Researcher: The target is a probable nicotinate-nucleotide adenylyltransferase from Parafilimonas.

Target sequence: MNIGLFFGSFNPIHTGHLIIASTALNNLPLSQVWFVVSPQNPLKKNQSLLAADKRLLLVQKATEDDSRFLVSDAEFNLPIPSYTIDTLNYFEKQYSEDTFYLIMGSDSFLQLPQWKSYKELSEKNIIVYQRPDYIIPETTLAANITLLKSPLLNISATSIRDLIKDGKNIKYLVPEKVQQLIEQGNLYK

Starting minibinder: NAREQIREQFEYLRSLGYSPEQAIDIIEKHHRAILEGNDGFHDVEGPPMTMEELREYLALLAKQ

This is the structural model for those sequences.
């Protein structure tokens, strides 16, 4: 199978993530998208990061009604810090009959040389979705890199957390089940 | 080393079609976010350069 891997902290998962994942499934020869939840982000020291098990639960609830989506906690069992290249290599070894495609935003793609084992990572199958402030100029990309034709979405987990902190409504920015869990648990307050 | 990482980053952005000035702006914005503790990427190797060291090195790279 051809599988898209969507790495992130998902703090929280939001409608933008789901739209991009569904767009990839509709427009590219992918059978599934796996949301790979990061247990910690070693580069985001000053952010309020919800506990990993709570973030995993939010992603599970956001995706439970769509069999094309799977949720992975594979990084929870890896040495910390967990690097994307190590997790990708783990999946390729464990599921040798499948082909994996790394889904990332253009903001992350522009910083690709900053990633562990950048040269190895750059040779993997990569799907890039455009972020509004990070539009990649028209250019010839390497054959292993695909620019996803997707809506430009100005939805971010940071803005959602700010709305919650200010007591404002996040309806439609996250799936209804995710909103309910956030409100029930007073998450991000 | 930190200089080699920045040189690779600059050359990478140039290969994507950014001008030298655009590449410098992107690198400086991201590096400032790192130094302020507001970074947005998964992997950072080695201690970061100061903004002054970064600007001096980027100016050298842009002359090529």
């Amino acid at each position: 199978m051809n599988i898209g891997l969507f790495f992130g902290s998902f703090n929280p998962i939001h409608t933008g993530h789901l739209i991009i994942a569904s767009t990839a499934l509709n427009n590219l020869p992918l059978s599934q998208v796996w949301f790979v939840v990061s247990p910690q982000n070693p580069l985001k020291k000053n952010q309020s990061l919800l506990a990993a098990d709570k973030r995993l639960l939010l992603v599970q609830k956001a995706t439970e009604d769509d069999s094309r989506f799977l949720v992975s906690d594979a990084e929870f069992n890896l040495p910390i810090p967990s690097y994307t290249i190590d997790t990708l290599n783990y999946f390729e070894k464990q599921y040798s009959e499948d082909t994996f495609y790394l889904i990332m935003g253009s903001d992350s793609f522009l910083q690709l040389p900053q990633w562990k084992s950048y040269k190895e990572l750059s040779e993997k199958n990569i799907i890039v979705y455009q972020r509004p402030d990070y539009i990649i100029p028209e250019t010839t990309l390497a054959a292993n890199i695909t620019l996803l034709k997707s809506p430009l979405l100005n939805i971010s987990a940071t803005s959602i957390r700010d709305l919650i902190k200010d007591g404002k409504n996040i309806k439609y920015l996250v799936p209804e089940k995710v909103q309910q869990l956030i409100e029930q648990g007073n998450l991000y307050k | 080393n930190a200089r080699e990482q920045i040189r690779e980053q600059f050359e990478y952005l140039r290969s994507l079609g950014y001008s030298p000035e655009q590449a410098i702006d992107i690198i400086e914005k991201h590096h400032r976010a790192i130094l302020e503790g507001n970074d947005g990427f998964h992997d950072v190797e080695g201690p970061p350069m100061t903004m002054e060291e970064l600007r001096e090195y980027l100016a050298l790279l842009a002359k090529q």

All structures and effects on binding here are computed estimates, untested by experiment.

In the first round, do the binder mutations I6V and Q9D do anything to predicted binding?

Modeller: Yes, they weaken it greatly, and no reliable pose emerges. In the starting design, Q9 on helix 1 hydrogen-bonds to the backbone of target L110 and rests against target P113, while I6 has no steady contact. Aspartate is shorter and lacks glutamine's hydrogen-bond donor, which makes Q9D the likelier cause, though the mutations come together.

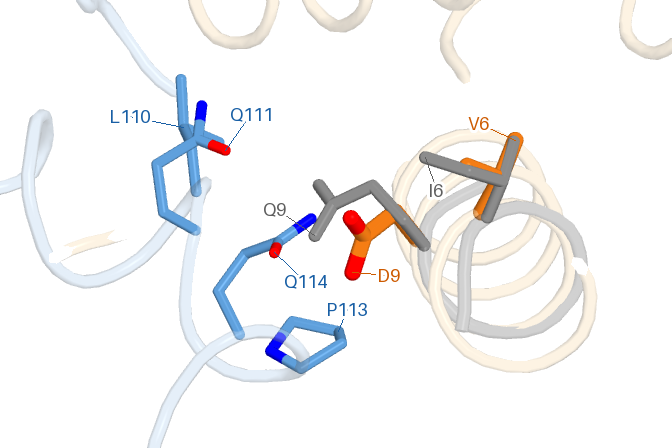
Q9D and I6V laid onto the earlier pose near target L110, Q111, P113 and Q114, with old side chains gray, new ones orange and target residues blue. These views use one predicted model apiece and draw its polar contacts as dashes; some don't hold up in repeat predictions, and the text doesn't count them.

Researcher: Tell me whether the D39F, D43L variant gains or loses predicted affinity.

Modeller: Neither; it is about unchanged. Both positions lie in the binder's loop, and 39 has no steady contact before or after. D43 only grazes the target, whereas leucine settles against target Q114 and W115 without evident benefit. The starting design remains the incumbent, our best so far.

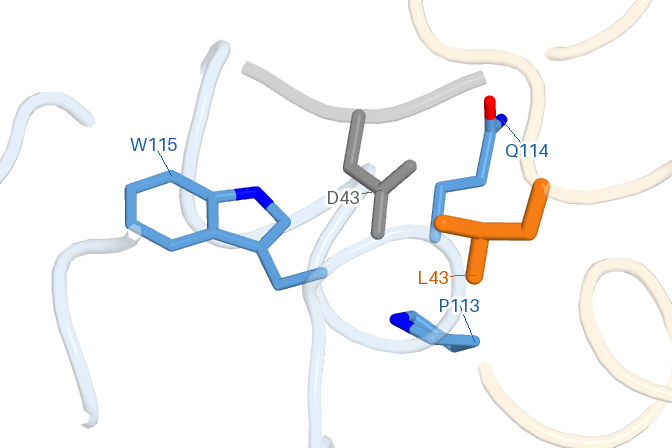
D43L near target P113, Q114 and W115, with the old binder laid onto the new pose.

Researcher: Does L13R raise, lower or preserve modelled binding?

Modeller: It lowers it sharply, leaving no dependable pose. L13 on the binder's first helix sits against target L110. Arginine probably spoils that leucine pairing by bringing a charge to a hydrophobic patch.

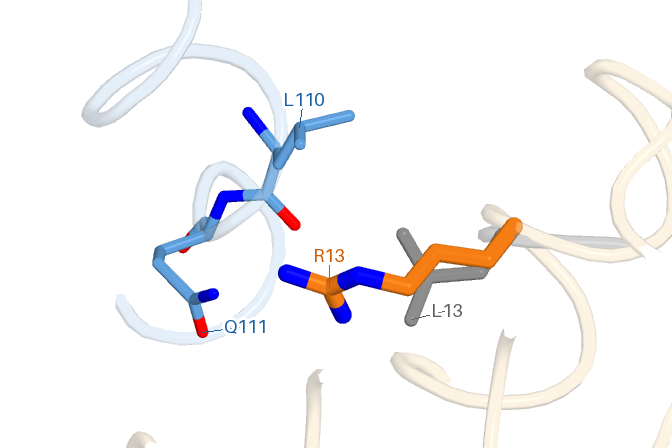
L13R laid onto the earlier pose beside target L110 and Q111.

Researcher: Is the binder predicted to be worse than the incumbent after Y12R and D39Q?

Modeller: Yes, much worse. Binder Y12 hydrogen-bonds to the backbone of target F109 and lies against L110, L112, P113 and Y118. Arginine keeps the bond and touches F109 and P113, but loses the rest. Binder L16 also leaves F109, while Q9 and I26 pick up contacts. Q39 merely brushes target D107, so I suspect the missing aromatic ring, without being able to isolate it.

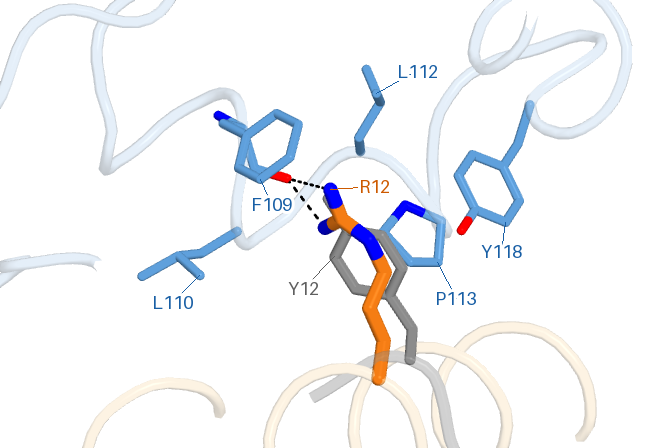
Y12R among target F109, L110, L112, P113 and Y118.

Researcher: Relative to the incumbent, is the Y18S, E45P variant a tighter or looser binder in the model?

Modeller: Far looser. Y18, in the loop after the binder's first helix, spans target L110 and P137 and hydrogen-bonds to the backbone of I135. Little serine hardly reaches P137. Position 45 has no steady contact either way, so losing tyrosine is the natural explanation, although proline could also distort the binder.

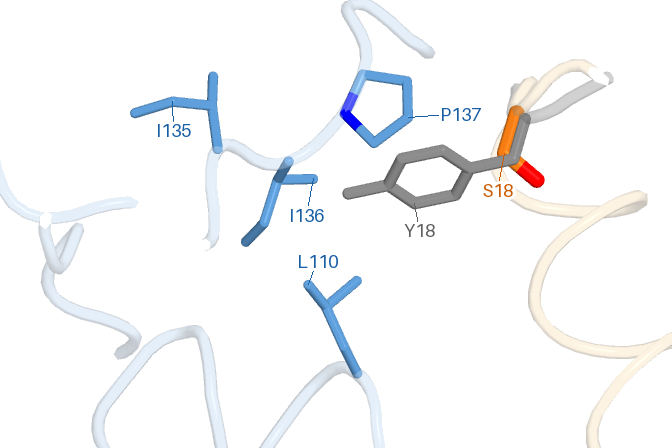
Y18S near target L110, I135, I136 and P137.

Researcher: Do F41M and V44Y make a better or worse binder by prediction?

Modeller: Neither; it stays comparable. In the binder's loop, methionine takes over phenylalanine's contact with target Q114, suggesting that this contact needs no ring. V44 only skims the target, and tyrosine finds no steady partner. A salt bridge appears between binder D39 and target K44, but the incumbent stays.

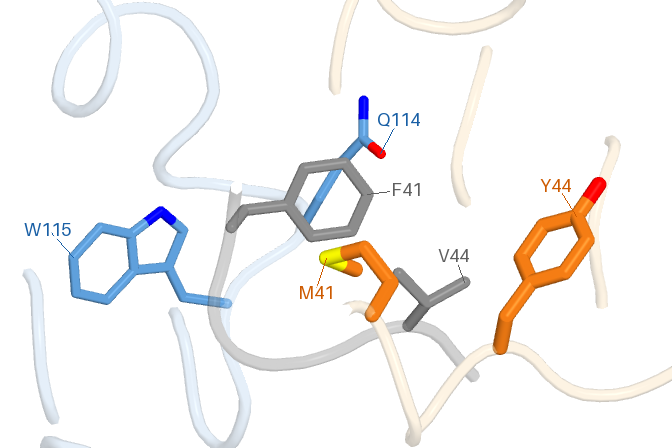
F41M and V44Y near target Q114 and W115, with the old binder laid onto the new pose.

Researcher: Do Q5R and I24V do anything to computed binding?

Modeller: Yes, they strengthen it, and both carry forward in a new incumbent. Binder R5 lies against target Q114 as glutamine did, and position 24 on helix 2 has no steady contact in either form. The gains appear elsewhere: binder Q9 hydrogen-bonds to Q114, K29 meets target Y134, and H30 bonds to the backbone of target D107. Meanwhile binder Y12 loses L112 and L16 loses F109. The binder may be seated a little differently, but neither mutation can take the credit alone.

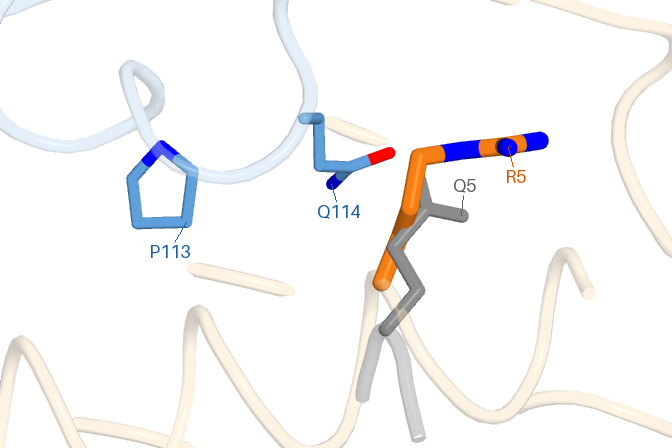
Q5R beside target P113 and Q114.

Researcher: Tell me whether H42E with D43N gains or loses expected affinity.

Modeller: Neither; it holds about level, and we keep the incumbent. In that design, binder D43 is now well engaged: it hydrogen-bonds to the side chain and backbone of target T84, nestles against T84 and W115, and makes a backbone-to-backbone bond with K116. Asparagine preserves all of this, so the negative charge looks dispensable. Binder position 42 trades a faint touch on target Y83 and T84 for contact with N41.

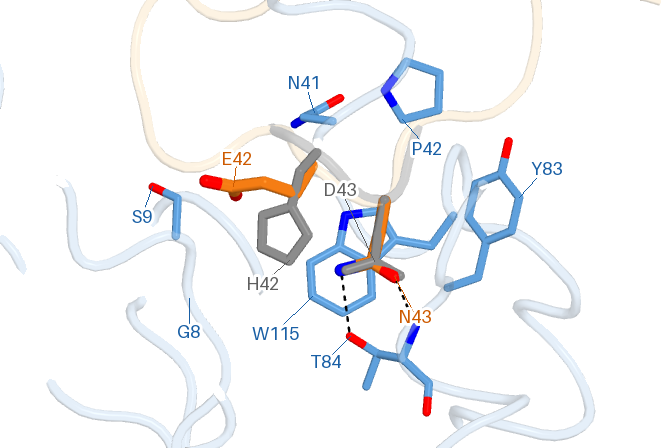
D43N and H42E near target N41, Y83, T84 and W115.

Researcher: Do Y12H and N38L raise, lower or preserve predicted binding?

Modeller: They roughly preserve it, so neither is adopted. Binder H12 retains the bond to target F109's backbone and the contacts with F109, L110 and P113, giving up Y118. Binder L16 regains F109, V44 loses target Q111, and loop position 38 still has no steady partner. Unlike arginine, histidine keeps a flat ring against L110, which may be what this site needs.

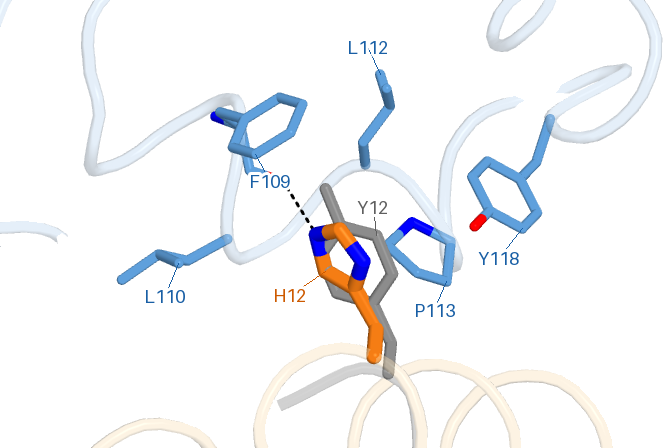
Y12H among target F109, L110, L112, P113 and Y118.

Researcher: Does the model make this a worse binder after H30Q?

Modeller: No, a better one, and it becomes the incumbent. On the binder's second helix, Q30 keeps histidine's hydrogen bond to the backbone of target D107 and its contacts with Q111 and Y134, while dropping L110. This mutation stands alone, so the gain belongs to it, yet the contacts don't explain why. Perhaps a flexible amide makes the same bond with less strain.

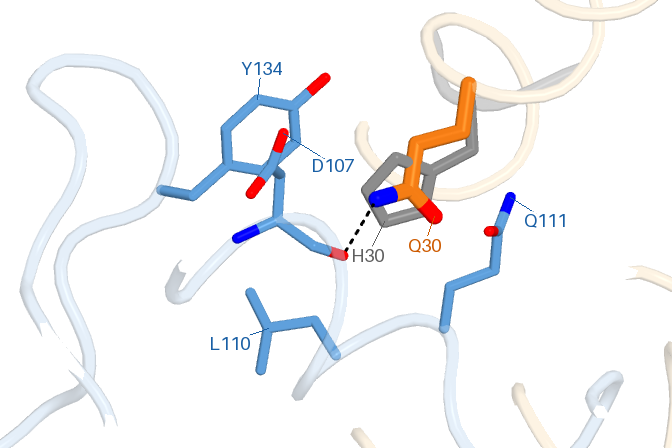
H30Q near target D107, L110, Q111 and Y134.

Researcher: Relative to this incumbent, is I6T predicted to bind more tightly or more loosely?

Modeller: Neither; it about matches, and isn't kept. Binder I6 scarcely touches target Q114, whereas threonine hydrogen-bonds to it, and binder Y12 gains contact with target Y118. The new bond may simply replace one that water would supply.

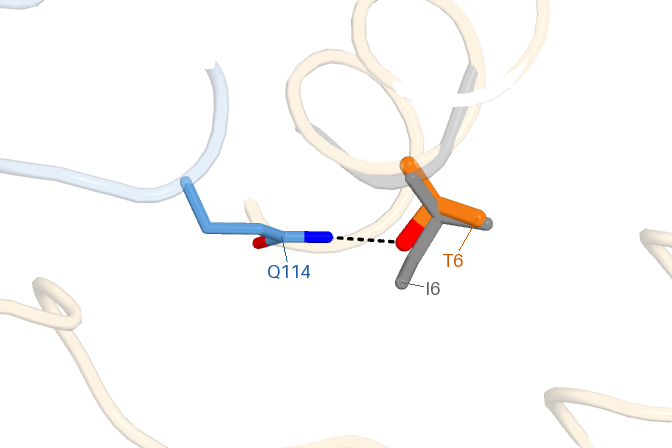
I6T beside target Q114.

Researcher: Would K29R and F41Y turn it into a better or worse binder, as modelled?

Modeller: Neither; it remains comparable, and the incumbent stands. Binder K29 forms a salt bridge with target D133 and leans on Y134. Arginine keeps Y134 but bonds to D133's backbone instead. Binder Y41 meets target Q111 just as F41 does, and binder D39 gains a hydrogen bond to target N11. Both swaps are conservative, which probably explains the tolerance.

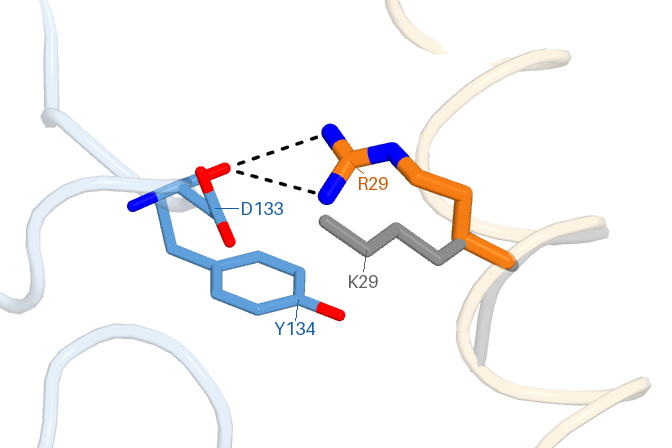
K29R near target D133 and Y134.

Researcher: Do E8D and L13K do anything to predicted binding?

Modeller: Yes, they weaken it severely. Binder E8 has only a slight hold on target P113 and K119, and aspartate has none. K13 still touches target L110 and even bonds to its backbone, but binder Q9 loses its own bond there and its contact with P113. Binder D43 also loses its K116 bond, and new contacts from binder L16 and D43 don't compensate. Given L13R, a positive charge at 13 is the likely problem, though E8D may contribute.

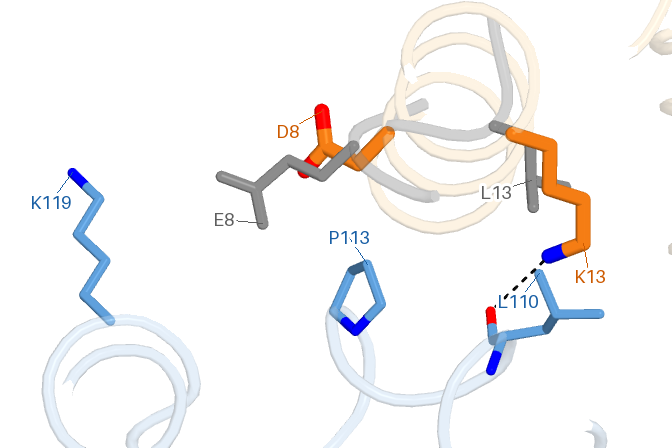
L13K and E8D near target L110, P113 and K119.

Researcher: Tell me whether the D43R, E45G variant gains or loses computed affinity.

Modeller: It loses affinity. Binder R43 abandons the network with target T84, W115 and K116 for a hydrogen bond to Q114. In the incumbent, binder E45 pairs backbone to backbone with Q114 and rests against K116; glycine does neither. Binder R5 and V44 also leave Q114, although Y12, L16 and I26 add contacts. The loop seems to lose its footing, and either mutation could be responsible.

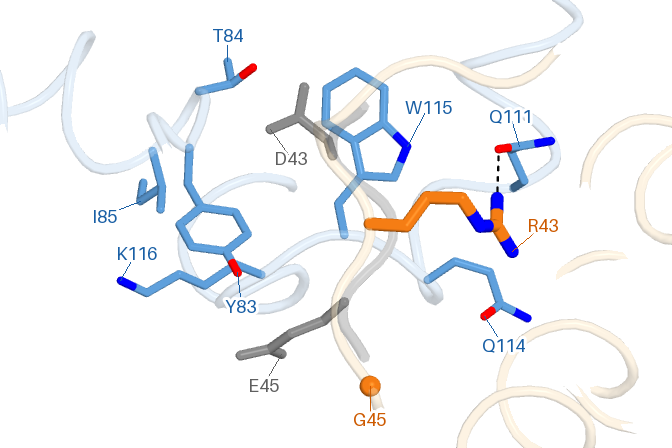
D43R and E45G near target T84, Q114, W115 and K116.

Researcher: Does D43E alone raise, lower or preserve expected binding?

Modeller: It preserves it, leaving the incumbent in place. Glutamate reproduces the binder's bonds to target T84 and K116 and its contact with W115. Together with asparagine, this suggests that a hydrogen-bond acceptor of modest length is sufficient here.

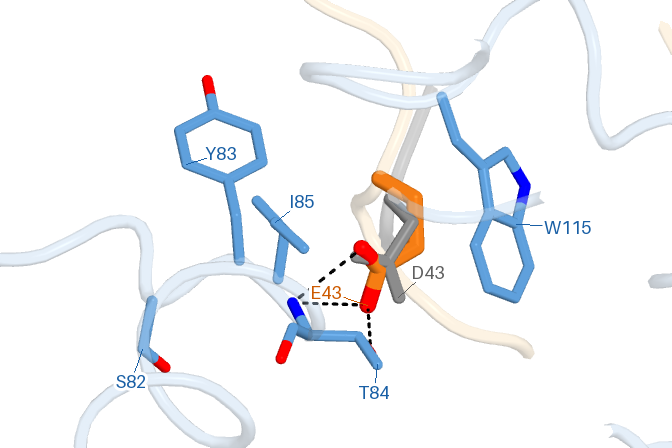
D43E near target Y83, T84 and W115.

Researcher: Is the binder predicted to be worse after L16D and D43Y?

Modeller: Yes, far worse, with no trustworthy pose. Binder L16 lightly touches a mostly hydrophobic patch of target F109, L110, P137, T139 and L141, where a carboxylate could be costly. Tyrosine at binder position 43 may be too bulky for the site by target T84. Without a pose or separate variants, I can't divide the blame.

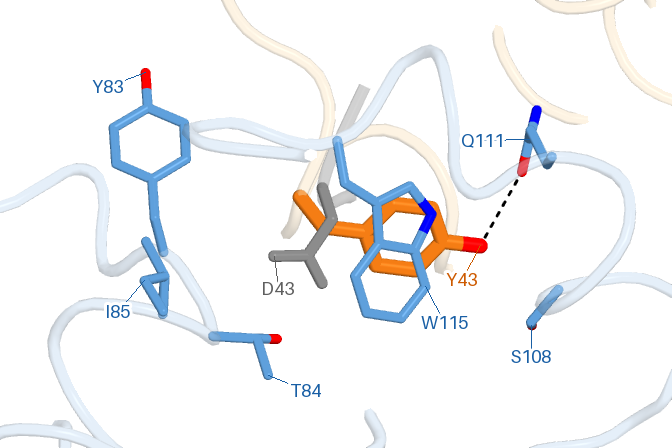
D43Y near target Y83, T84, Q111 and W115.

Researcher: Which design is best overall?

Modeller: The one carrying Q5R, I24V and H30Q. It is predicted to bind far better than the start, with a confidently modelled interface.

Final sequence: NARERIREQFEYLRSLGYSPEQAVDIIEKQHRAILEGNDGFHDVEGPPMTMEELREYLALLAKQ

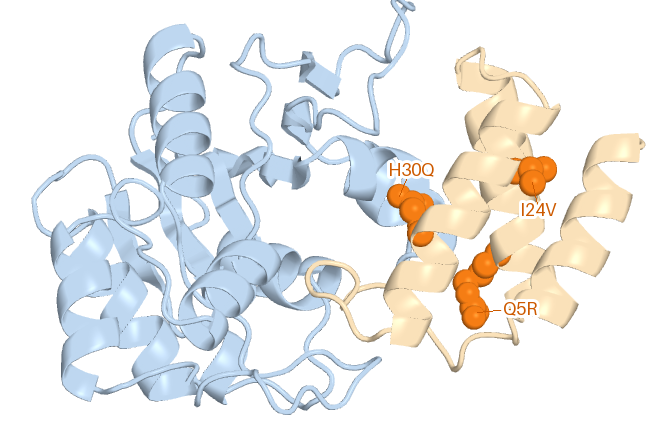
The final complex, with the target pale blue, the binder pale orange and side chains that differ from the start as orange spheres.

Researcher: What does this target want from a binder?

Modeller: The predictions favor covering the patch around target F109, L110 and P113 with leucine at binder position 13, a ring such as tyrosine or histidine at 12, and tyrosine at 18 reaching toward target I135 and P137. They favor glutamine at binder positions 9 and 30, bonding to the target's backbone at L110 and D107, and accept lysine or arginine at 29, beside target D133 and Y134. Arginine at 5 and valine at 24 are favored only as a pair.

In the binder's loop, aspartate, asparagine or glutamate at 43 holds target T84, with E45's backbone pairing alongside, while 41 tolerates phenylalanine, methionine or tyrosine. The clearest thing to avoid is a positive charge at 13. With less certainty, since these mutations come in pairs, the predictions also discourage aspartate at 9 or 16, arginine at 12, serine at 18, arginine or tyrosine at 43, and glycine at 45. Extra contacts at the edge of the interface need not improve predicted binding.